A binder that settles against a helix and its neighbouring loops has to satisfy a chemically mixed surface. Hydrocarbon side chains favor burial, hydroxyl groups need partners to replace the water they lose, and charges attract or repel whatever approaches. The target here, a stress responsive A/B barrel domain from Actinomycetes, presented all of these to a nanobody. All structures and effects on binding described below were computed, and none was measured.

Target sequence: MHHHVIVFRWKPEADPEAIRKLADGLRDLAASLPGVVSYACGTDLGMRTGNDDFGISAVFESADALQTYLDHPTHRGLVSTYASLLLADKHGLQFAEENS

Starting nanobody: QVQLQESGGGSVQPGGSLTLSCAASGYTSSILVMGWFRQAPGKENEGVAAIDVGSGPTTYADSVKGRFTISRDNAKDTVYLRMNSLKPEDTAIYYCASIDSTNENLVEYDYWGQGTQVTVSS

Here is the predicted structure of the unmutated complex.
């Protein structure tokens, strides 16, 4: 199993509708691709001071499935179109489960 | 390489309209996204609008939503920013920028124009 974890911090002027469109587009893309075990994204719950604003937590069957998603033109277009204006900060990593 | 050139800036009264143009040249088939940014004196660079030049989705900063429209021509080598209901706080240098399809970061703009001044004053 291969994990994809991203956190975003939005600019103060970020448009909530654009955030929703990004999230919907990413969910729709993930639903259309083979090898996606789970895909979740959403706004931080506000349970702790200092958290970022939005997260993506996804699981892929293989490194190839994960790479196909990352390189997919729809993924690239969605991120570049919406996130390039909305983000103050982005952090992320991908990791494989032990024994996967 | 891509080169970007803005035009259409100028002075206008509050409530007025302007349309900015950004002409792209060079390896324009490699452009993924084009966007408009602005910088007012003493302020940080602010994103204004962006468009996916292939499929067409657009997005806007909340402060200009409903007043500004980003669009492209049929050739996809020129984008426009139609600015309506202009306010004094819209006064800035406006920059066109593009994200290349080879950009692995996806959110940092690779190419920038020289900027065009927009002044909104009574």
């Amino acid at each position: 199993m291969h994990h994809h974890v991203i956190v975003f911090r939005w600019k103060p002027e970020a448009d909530p509708e654009a955030i929703r469109k990004l999230a919907d587009g990413l969910r729709d893309l993930a639903a259309s691709l083979p090898g996606v075990v789970s895909y979740a994204c959403g706004t931080d719950l506000g349970m702790r001071t200092g958290n970022d604003d939005f997260g993506i937590s996804a699981v892929f069957e293989s490194a190839d499935a994960l790479q196909t998603y990352l390189d997919h033109p729809t993924h690239r277009g969605l991120v570049s179109t919406y996130a390039s204006l909305l983000l103050a900060d982005k952090h992320g990593l991908q990791f494989a489960e032990e024994n996967s | 390489q891509v080169q970007l050139q803005e035009s259409g800036g100028g002075s206008v009264q509050p409530g007025g309209s302007l349309t900015l143009s950004c002409a792209a040249s060079g390896y324009t088939s490699s452009i993924l996204v084009m966007g408009w940014f602005r910088q007012a004196p003493g302020k940080e660079n602010e994103g204004v609008a962006a468009i996916d030049v292939g499929s067409g989705p657009t997005t806007y900063a909340d402060s200009v939503k409903g007043r500004f429209t980003i669009s492209r021509d049929n050739a996809k080598d020129t984008v426009y920013l139609r600015m309506n209901s202009l306010k004094p706080e819209d006064t800035a240098i406006y920059y066109c920028a593009s994200i290349d399809s080879t950009n692995e970061n996806l959110v940092e703009y690779d190419y920038w124009g020289q900027g065009t001044q927009v002044t909104v004053s009574s």

Residues are numbered sequentially along each chain, so nanobody positions do not follow an antibody numbering scheme. At the start, the binder's CDR1 and CDR3 loops met a target helix carrying R76, S80 and S84. Its CDR2 and framework covered the target's L85, and the framework also reached the target's E13, D15 and E17. Each trial edited the reference, meaning the best design up to that point, and was compared with it.

Trial 1 combined L106->T and Y109->R in CDR3. L106 had rested against the target's R76 and V79, while Y109 lay on the target's S84 and hydrogen bonded to it. The variant was predicted to be a far worse binder than the reference and was dropped. It could not be placed reliably on the target, so its contacts were unknown. Shortening the leucine or exchanging the aromatic ring for a charge could each have removed support from the loop.

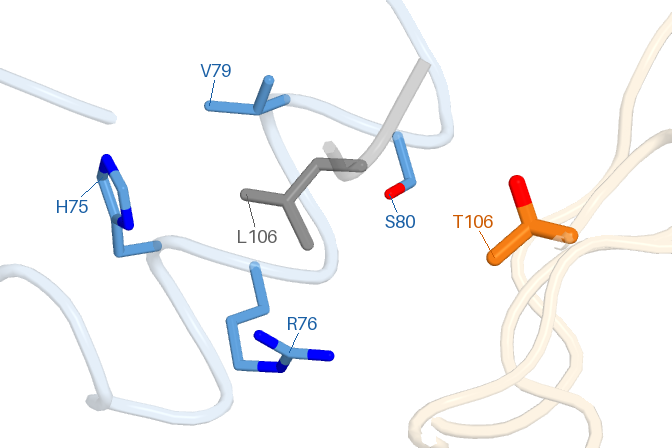
L106->T superimposed on the reference pose near target R76, V79 and S80, with the old side chain gray, the new one orange and target residues blue. Each close-up shows one of several predicted models, with close polar atoms joined by dashes; the text counts only contacts that most of the models share.

Trial 2 paired S101->W with Y109->N. S101 had formed a hydrogen bond involving backbone with the target's R76, and Y109 had contacted S84. The model expected binding to fall sharply, and neither edit was kept. Again no dependable complex emerged. Tryptophan might have crowded the loop, and asparagine could not supply the flat surface of tyrosine, but these effects were not separable.

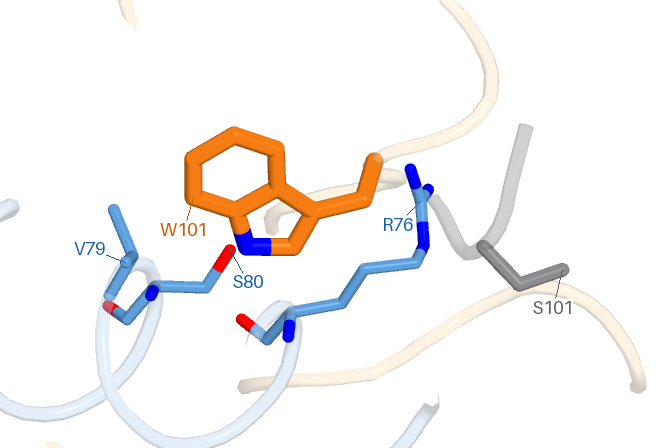
S101->W superimposed on the reference pose beside target R76, V79 and S80.

Trial 3 made D52->N in CDR2 and N105->D in CDR3. D52 had only grazed the target's G77 and T81, and N105 its K90. There was reason to expect stronger binding, and the variant became the reference. N52 lay against T81 and hydrogen bonded to it, while D105 formed a salt bridge with K90, although the binder's V107 lost contact with S84. Both edits plausibly improved the chemical match, with a neutral amide facing a hydroxyl and a carboxylate facing a lysine. Their separate contributions were unknown.

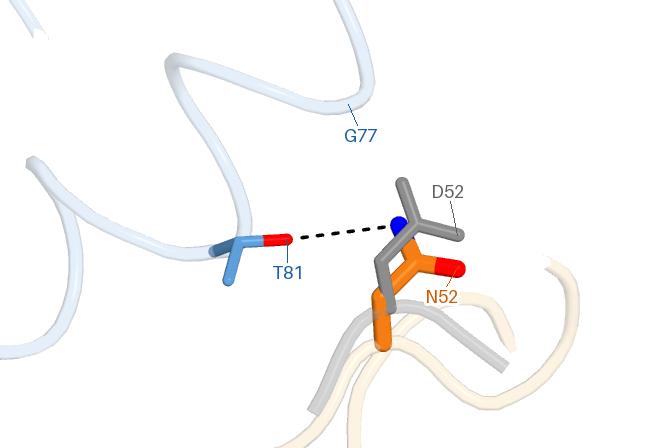
D52->N beside target G77 and T81.

Trial 4 introduced N52->Y and P57->F in CDR2. N52 had bonded to the target's T81, whereas P57 had scarcely reached T81 and Y82. The variant was modelled as a worse binder and was set aside. Both rings contacted the target's G77 and T81, with F57 also meeting Y82 and Y52 bonding to the backbone of P73. However, the T81 hydrogen bond disappeared, as did contacts from the binder's G47 and A61 to E13 and from V107 to L87. The added bulk may have shifted the nanobody, gaining local contact at the expense of distant ones.

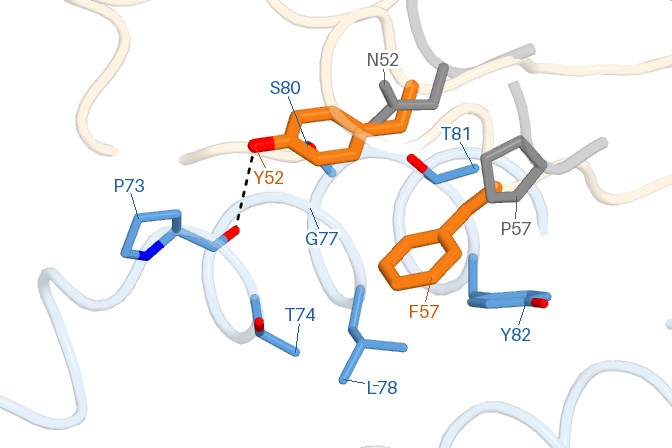
N52->Y and P57->F with target P73, G77, T81 and Y82.

Trial 5 joined V33->L in CDR1 to L106->D. V33 had touched the target's S80, and L106 its R76, V79 and S80. The model expected binding to hold, and the reference was unchanged. L33 extended to T81, while D106 stayed against R76 and V79, lost S80 and formed a salt bridge with R76. The new ion pair may have roughly repaid the cost of removing water from a carboxylate, although L33 could also have compensated.

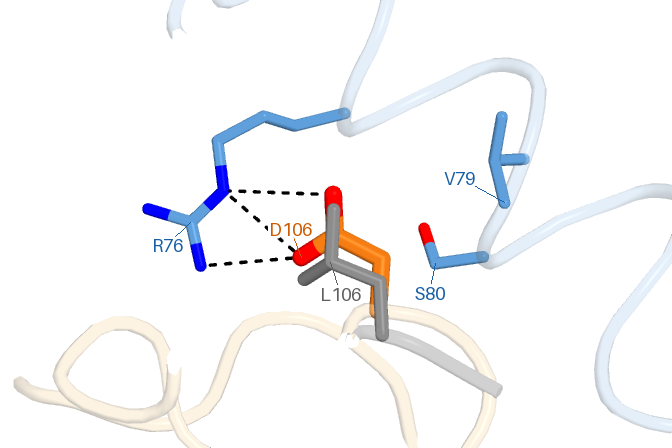
L106->D beside target R76, V79 and S80.

Trial 6 made the single edit Y109->K, replacing the ring that lay on the target's S84 and bonded to it. There was reason to expect much weaker binding, so the tyrosine stayed. The variant had no trustworthy placement on the target. Since nothing else had changed, the loss belonged to this position. A flexible, charged lysine probably could not reproduce the way tyrosine covered S84 or supported CDR3.

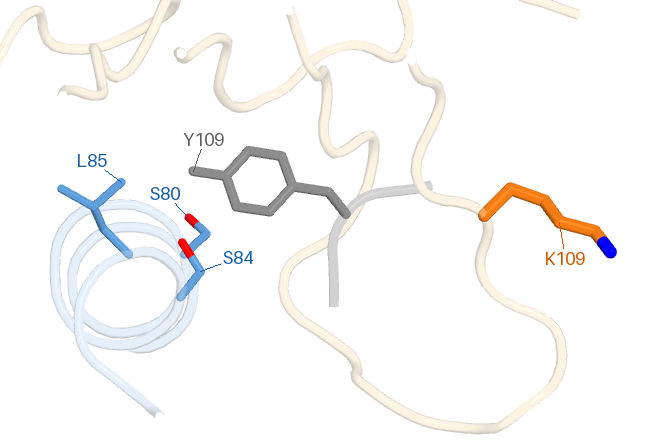
Y109->K superimposed on the reference pose near target S80, S84 and L85.

Trial 7 combined T59->E in CDR2 with L106->N. T59 had sat against the target's Y82 and L85, and L106 against R76, V79 and S80. The variant was predicted to bind far worse and was discarded. E59 kept Y82, reached A18 and formed a salt bridge with the target's K21, but it left L85 and approached the negative charge of D15. N106 retained only S80. Repulsion and lost nonpolar contact together probably outweighed the salt bridge.

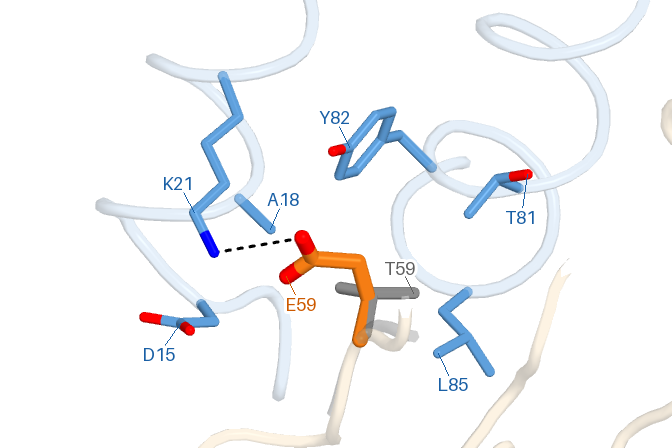
T59->E among target D15, A18, K21, Y82 and L85.

Trial 8 made I99->F and S101->K in CDR3. I99 had leaned on the target's S80, and S101 had a backbone hydrogen bond with R76. The model expected binding to fall, and the edits were not retained. Both new residues preserved those interactions, but the binder's N52 lost its bond to T81, L106 left S80, and the salt bridge from D105 to K90 gave way to a backbone hydrogen bond. New contacts with R76 from L32 and N103 apparently did not compensate. The larger side chains may have displaced their neighbours, and lysine also brought positive charge near an arginine.

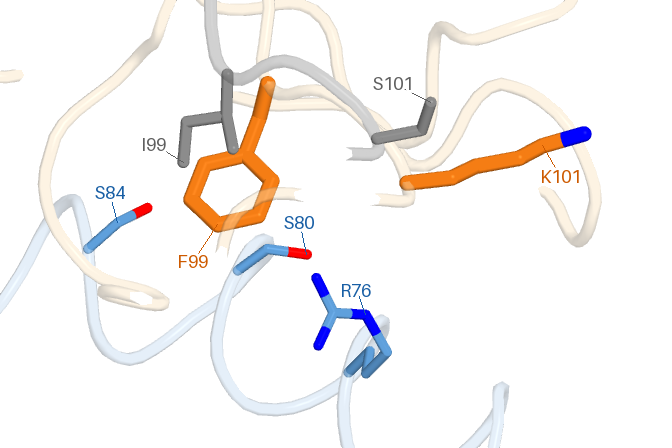
I99->F and S101->K with target R76, S80 and S84.

Trial 9 paired I99->D with N103->S. I99 had contacted the target's S80, while N103 had only brushed R76. There was reason to expect much weaker binding, and the reference stood. S103 made a backbone hydrogen bond with R76, but D99 hardly reached S80. Despite some gains along the helix, the binder lost its K90 salt bridge and the contacts of G47 and A61 with E13. Putting a charge in place of a nonpolar contact was a plausible cause, though serine could not be excluded.

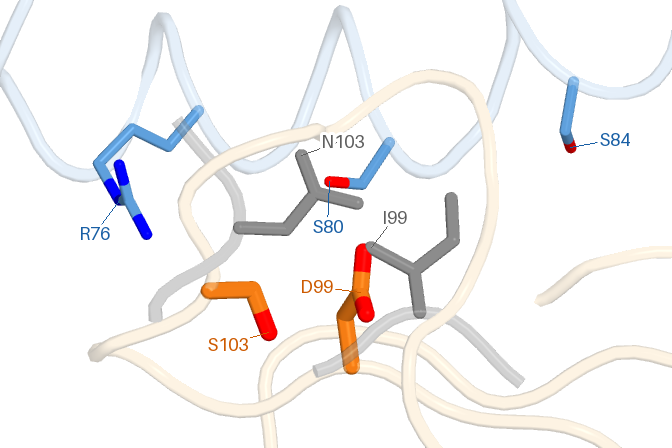
I99->D and N103->S with target R76, S80 and S84.

Trial 10 introduced N103->A and V107->T. N103 had been in marginal contact with the target's R76, and V107 had lain against L87 and K90. The variant was predicted to be a better binder and became the reference. A103 made no persistent target contact. T107, similar in shape to valine, preserved the packing and added a hydrogen bond to K90. That bond might have helped, but so might removing an underused amide at 103.

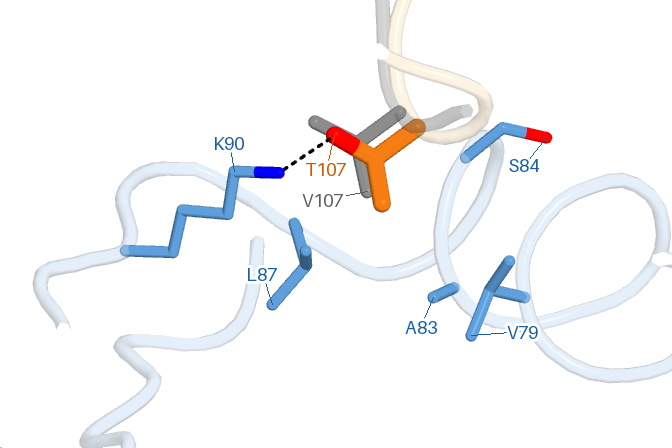
V107->T beside target S84, L87 and K90.

Trial 11 tested L32->N in CDR1, where leucine had rested on the target's S80. The model expected binding to rise, and the edit was carried forward. N32 hydrogen bonded to S80, and backbone hydrogen bonds appeared from the binder's A103 and E104 to R76 and from L106 to S84. An amide of about the size of leucine gave the serine a polar partner, which may in turn have let CDR3 sit more closely on the helix.

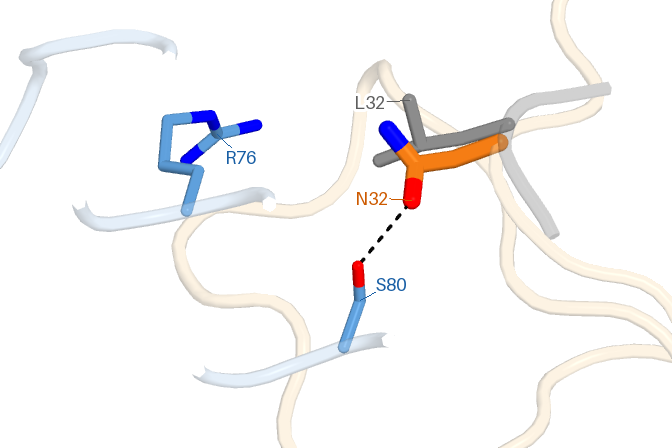
L32->N beside target R76 and S80.

Trial 12 made N32->Y, replacing the amide bonded to the target's S80. There was reason to expect weaker binding, so asparagine remained. Y32 lay against R76 and S80 without the hydrogen bond. The binder's T59 gained contact with T81, but N52 lost its bond to that residue, and A103 and E104 lost theirs to R76. The ring was probably too large to preserve the surrounding polar network.

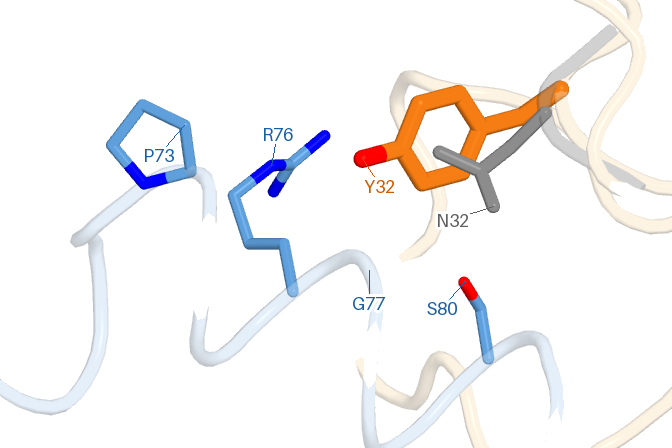
N32->Y with target P73, R76, G77 and S80.

Trial 13 combined T107->V with Y109->S. T107 had touched the target's L87 and K90 and now had a backbone hydrogen bond with S84, while Y109 lay against S84 without bonding to it. The variant was predicted to be a far worse binder and was dropped. As with every earlier replacement of Y109, no reliable complex was obtained. Serine retained a hydroxyl but no ring, suggesting that the ring mattered, although the edit at 107 complicated the inference.

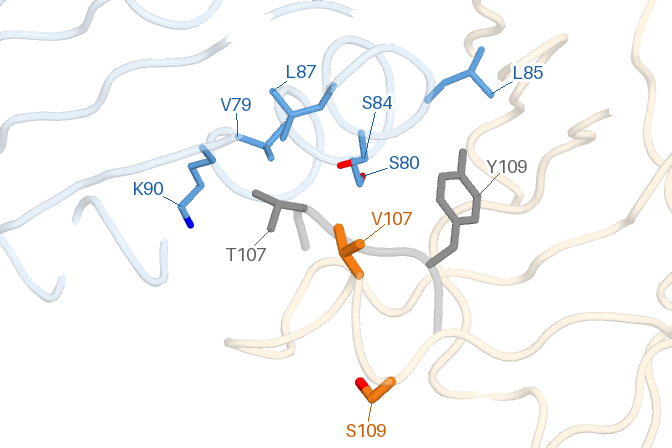
T107->V and Y109->S superimposed on the reference pose near target S84, L85, L87 and K90.

Trial 14 made N52->D and A103->S. N52 had hydrogen bonded to the target's T81, and A103 had a backbone bond with R76. The model expected binding to fall steeply, and both edits were abandoned. S103 kept its bond, but D52 made only slight contact with T81, and backbone bonds from the binder's E104 to R76 and from L106 and T107 to S84 vanished. This agreed with a preference for a neutral amide at 52, though serine at 103 had also been present in the loss in trial 9.

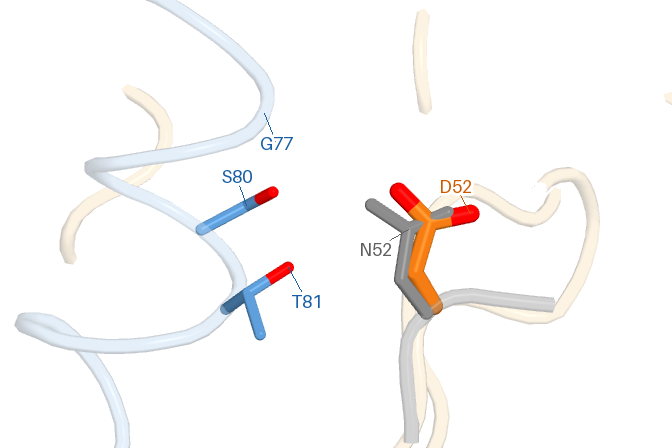
N52->D beside target G77, S80 and T81.

Trial 15 paired S101->R with T107->V. S101 had a backbone bond with the target's R76, and T107 had contacted S84, L87 and K90. There was reason to expect much weaker binding, and the reference was retained. R101 kept the backbone bond, but V107 touched only L87, and the binder's L106 lost its bond to S84. A long, positive side chain near R76 could have disturbed the loop, as could the missing hydroxyl at 107.

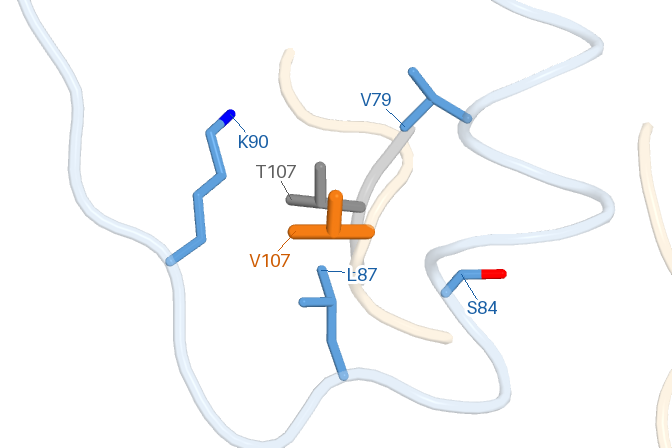
T107->V beside target V79, S84, L87 and K90.

Trial 16 tested T107->V alone, again replacing the threonine that met the target's S84, L87 and K90. The variant was predicted to be about as good a binder as the reference, which stayed in place. V107 kept the backbone bond with S84 and the contact with K90, though not with L87. The hydroxyl therefore seemed dispensable here, pointing to Y109->S and S101->R as the main causes of the losses in trials 13 and 15.

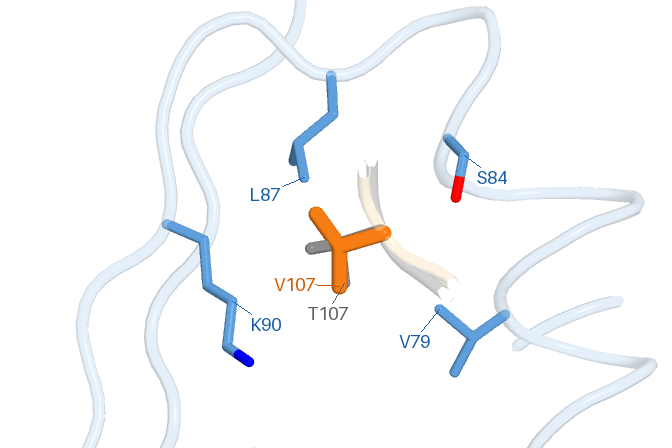
T107->V as a single edit beside target V79, S84, L87 and K90.

Trial 17 made L106->W. The leucine had lain against the target's R76 and S80 and had a backbone bond with S84. The model expected binding to fall, and the edit was not kept. W106 still contacted R76 and S80, but the S84 bond disappeared, along with the backbone bonds from the binder's S101, A103 and E104 to R76. The large indole probably pushed CDR3 out of alignment with the helix.

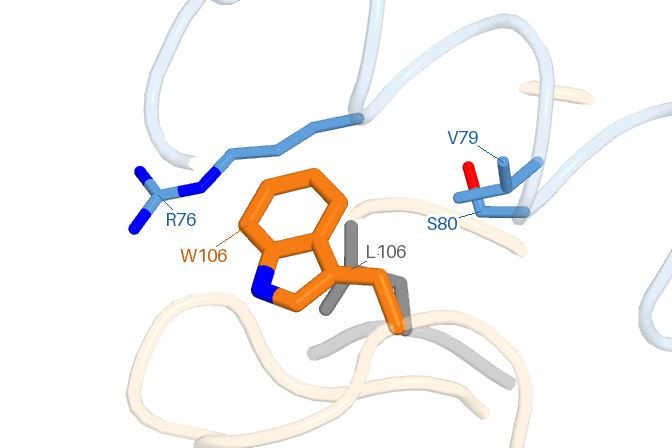
L106->W beside target R76, V79 and S80.

The best design overall was the reference established in trial 11, carrying L32->N, D52->N, N103->A, N105->D and V107->T. Its interface was modelled with confidence, and it was predicted to bind far better than the starting nanobody.

Final nanobody: QVQLQESGGGSVQPGGSLTLSCAASGYTSSINVMGWFRQAPGKENEGVAAINVGSGPTTYADSVKGRFTISRDNAKDTVYLRMNSLKPEDTAIYYCASIDSTAEDLTEYDYWGQGTQVTVSS

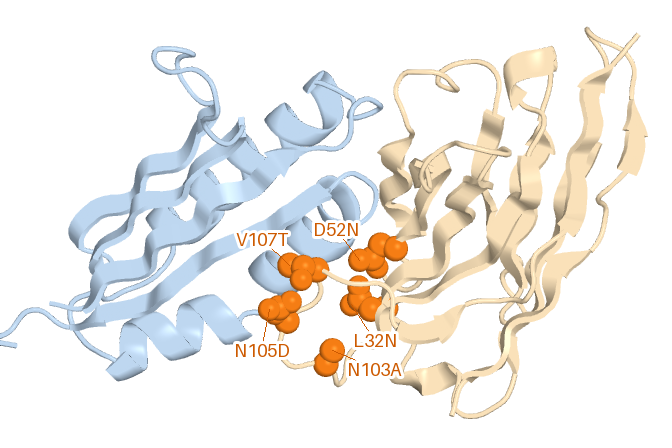
The final complex, with the target pale blue, the binder pale orange and side chains that differ from the start shown as orange spheres.

The predictions favored a binder that met this target's helix with modestly sized side chains and well-placed hydrogen bonds. Asparagine at binder position 32 suited the target's S80, the clearest single gain. Asparagine at 52 facing T81 and aspartate at 105 facing K90 were favored as a pair. CDR3 did best with serine at 101 and alanine at 103 in the stretch making backbone bonds with R76, isoleucine at 99 against S80, and threonine or valine at 107 near K90. Leucine served at 106, where aspartate was also tolerated alongside V33->L. Tyrosine at 109, against S84, appeared especially hard to replace. Beyond the helix, the binder's F37, A50 and T59 covered L85, while framework residues including G47, A61, D62 and K65 engaged E13, D15 and E17. Of these binder residues, only T59 was edited.

The predictions disfavored large rings at 32 and 106 and a lysine at 109. With less certainty, because the edits came in pairs, they also disfavored added rings in CDR2, bulky or positive residues at 101, and carboxylates at 52, 59 and 99. A new contact was seldom worth having if it cost the existing hydrogen bonds along the helix.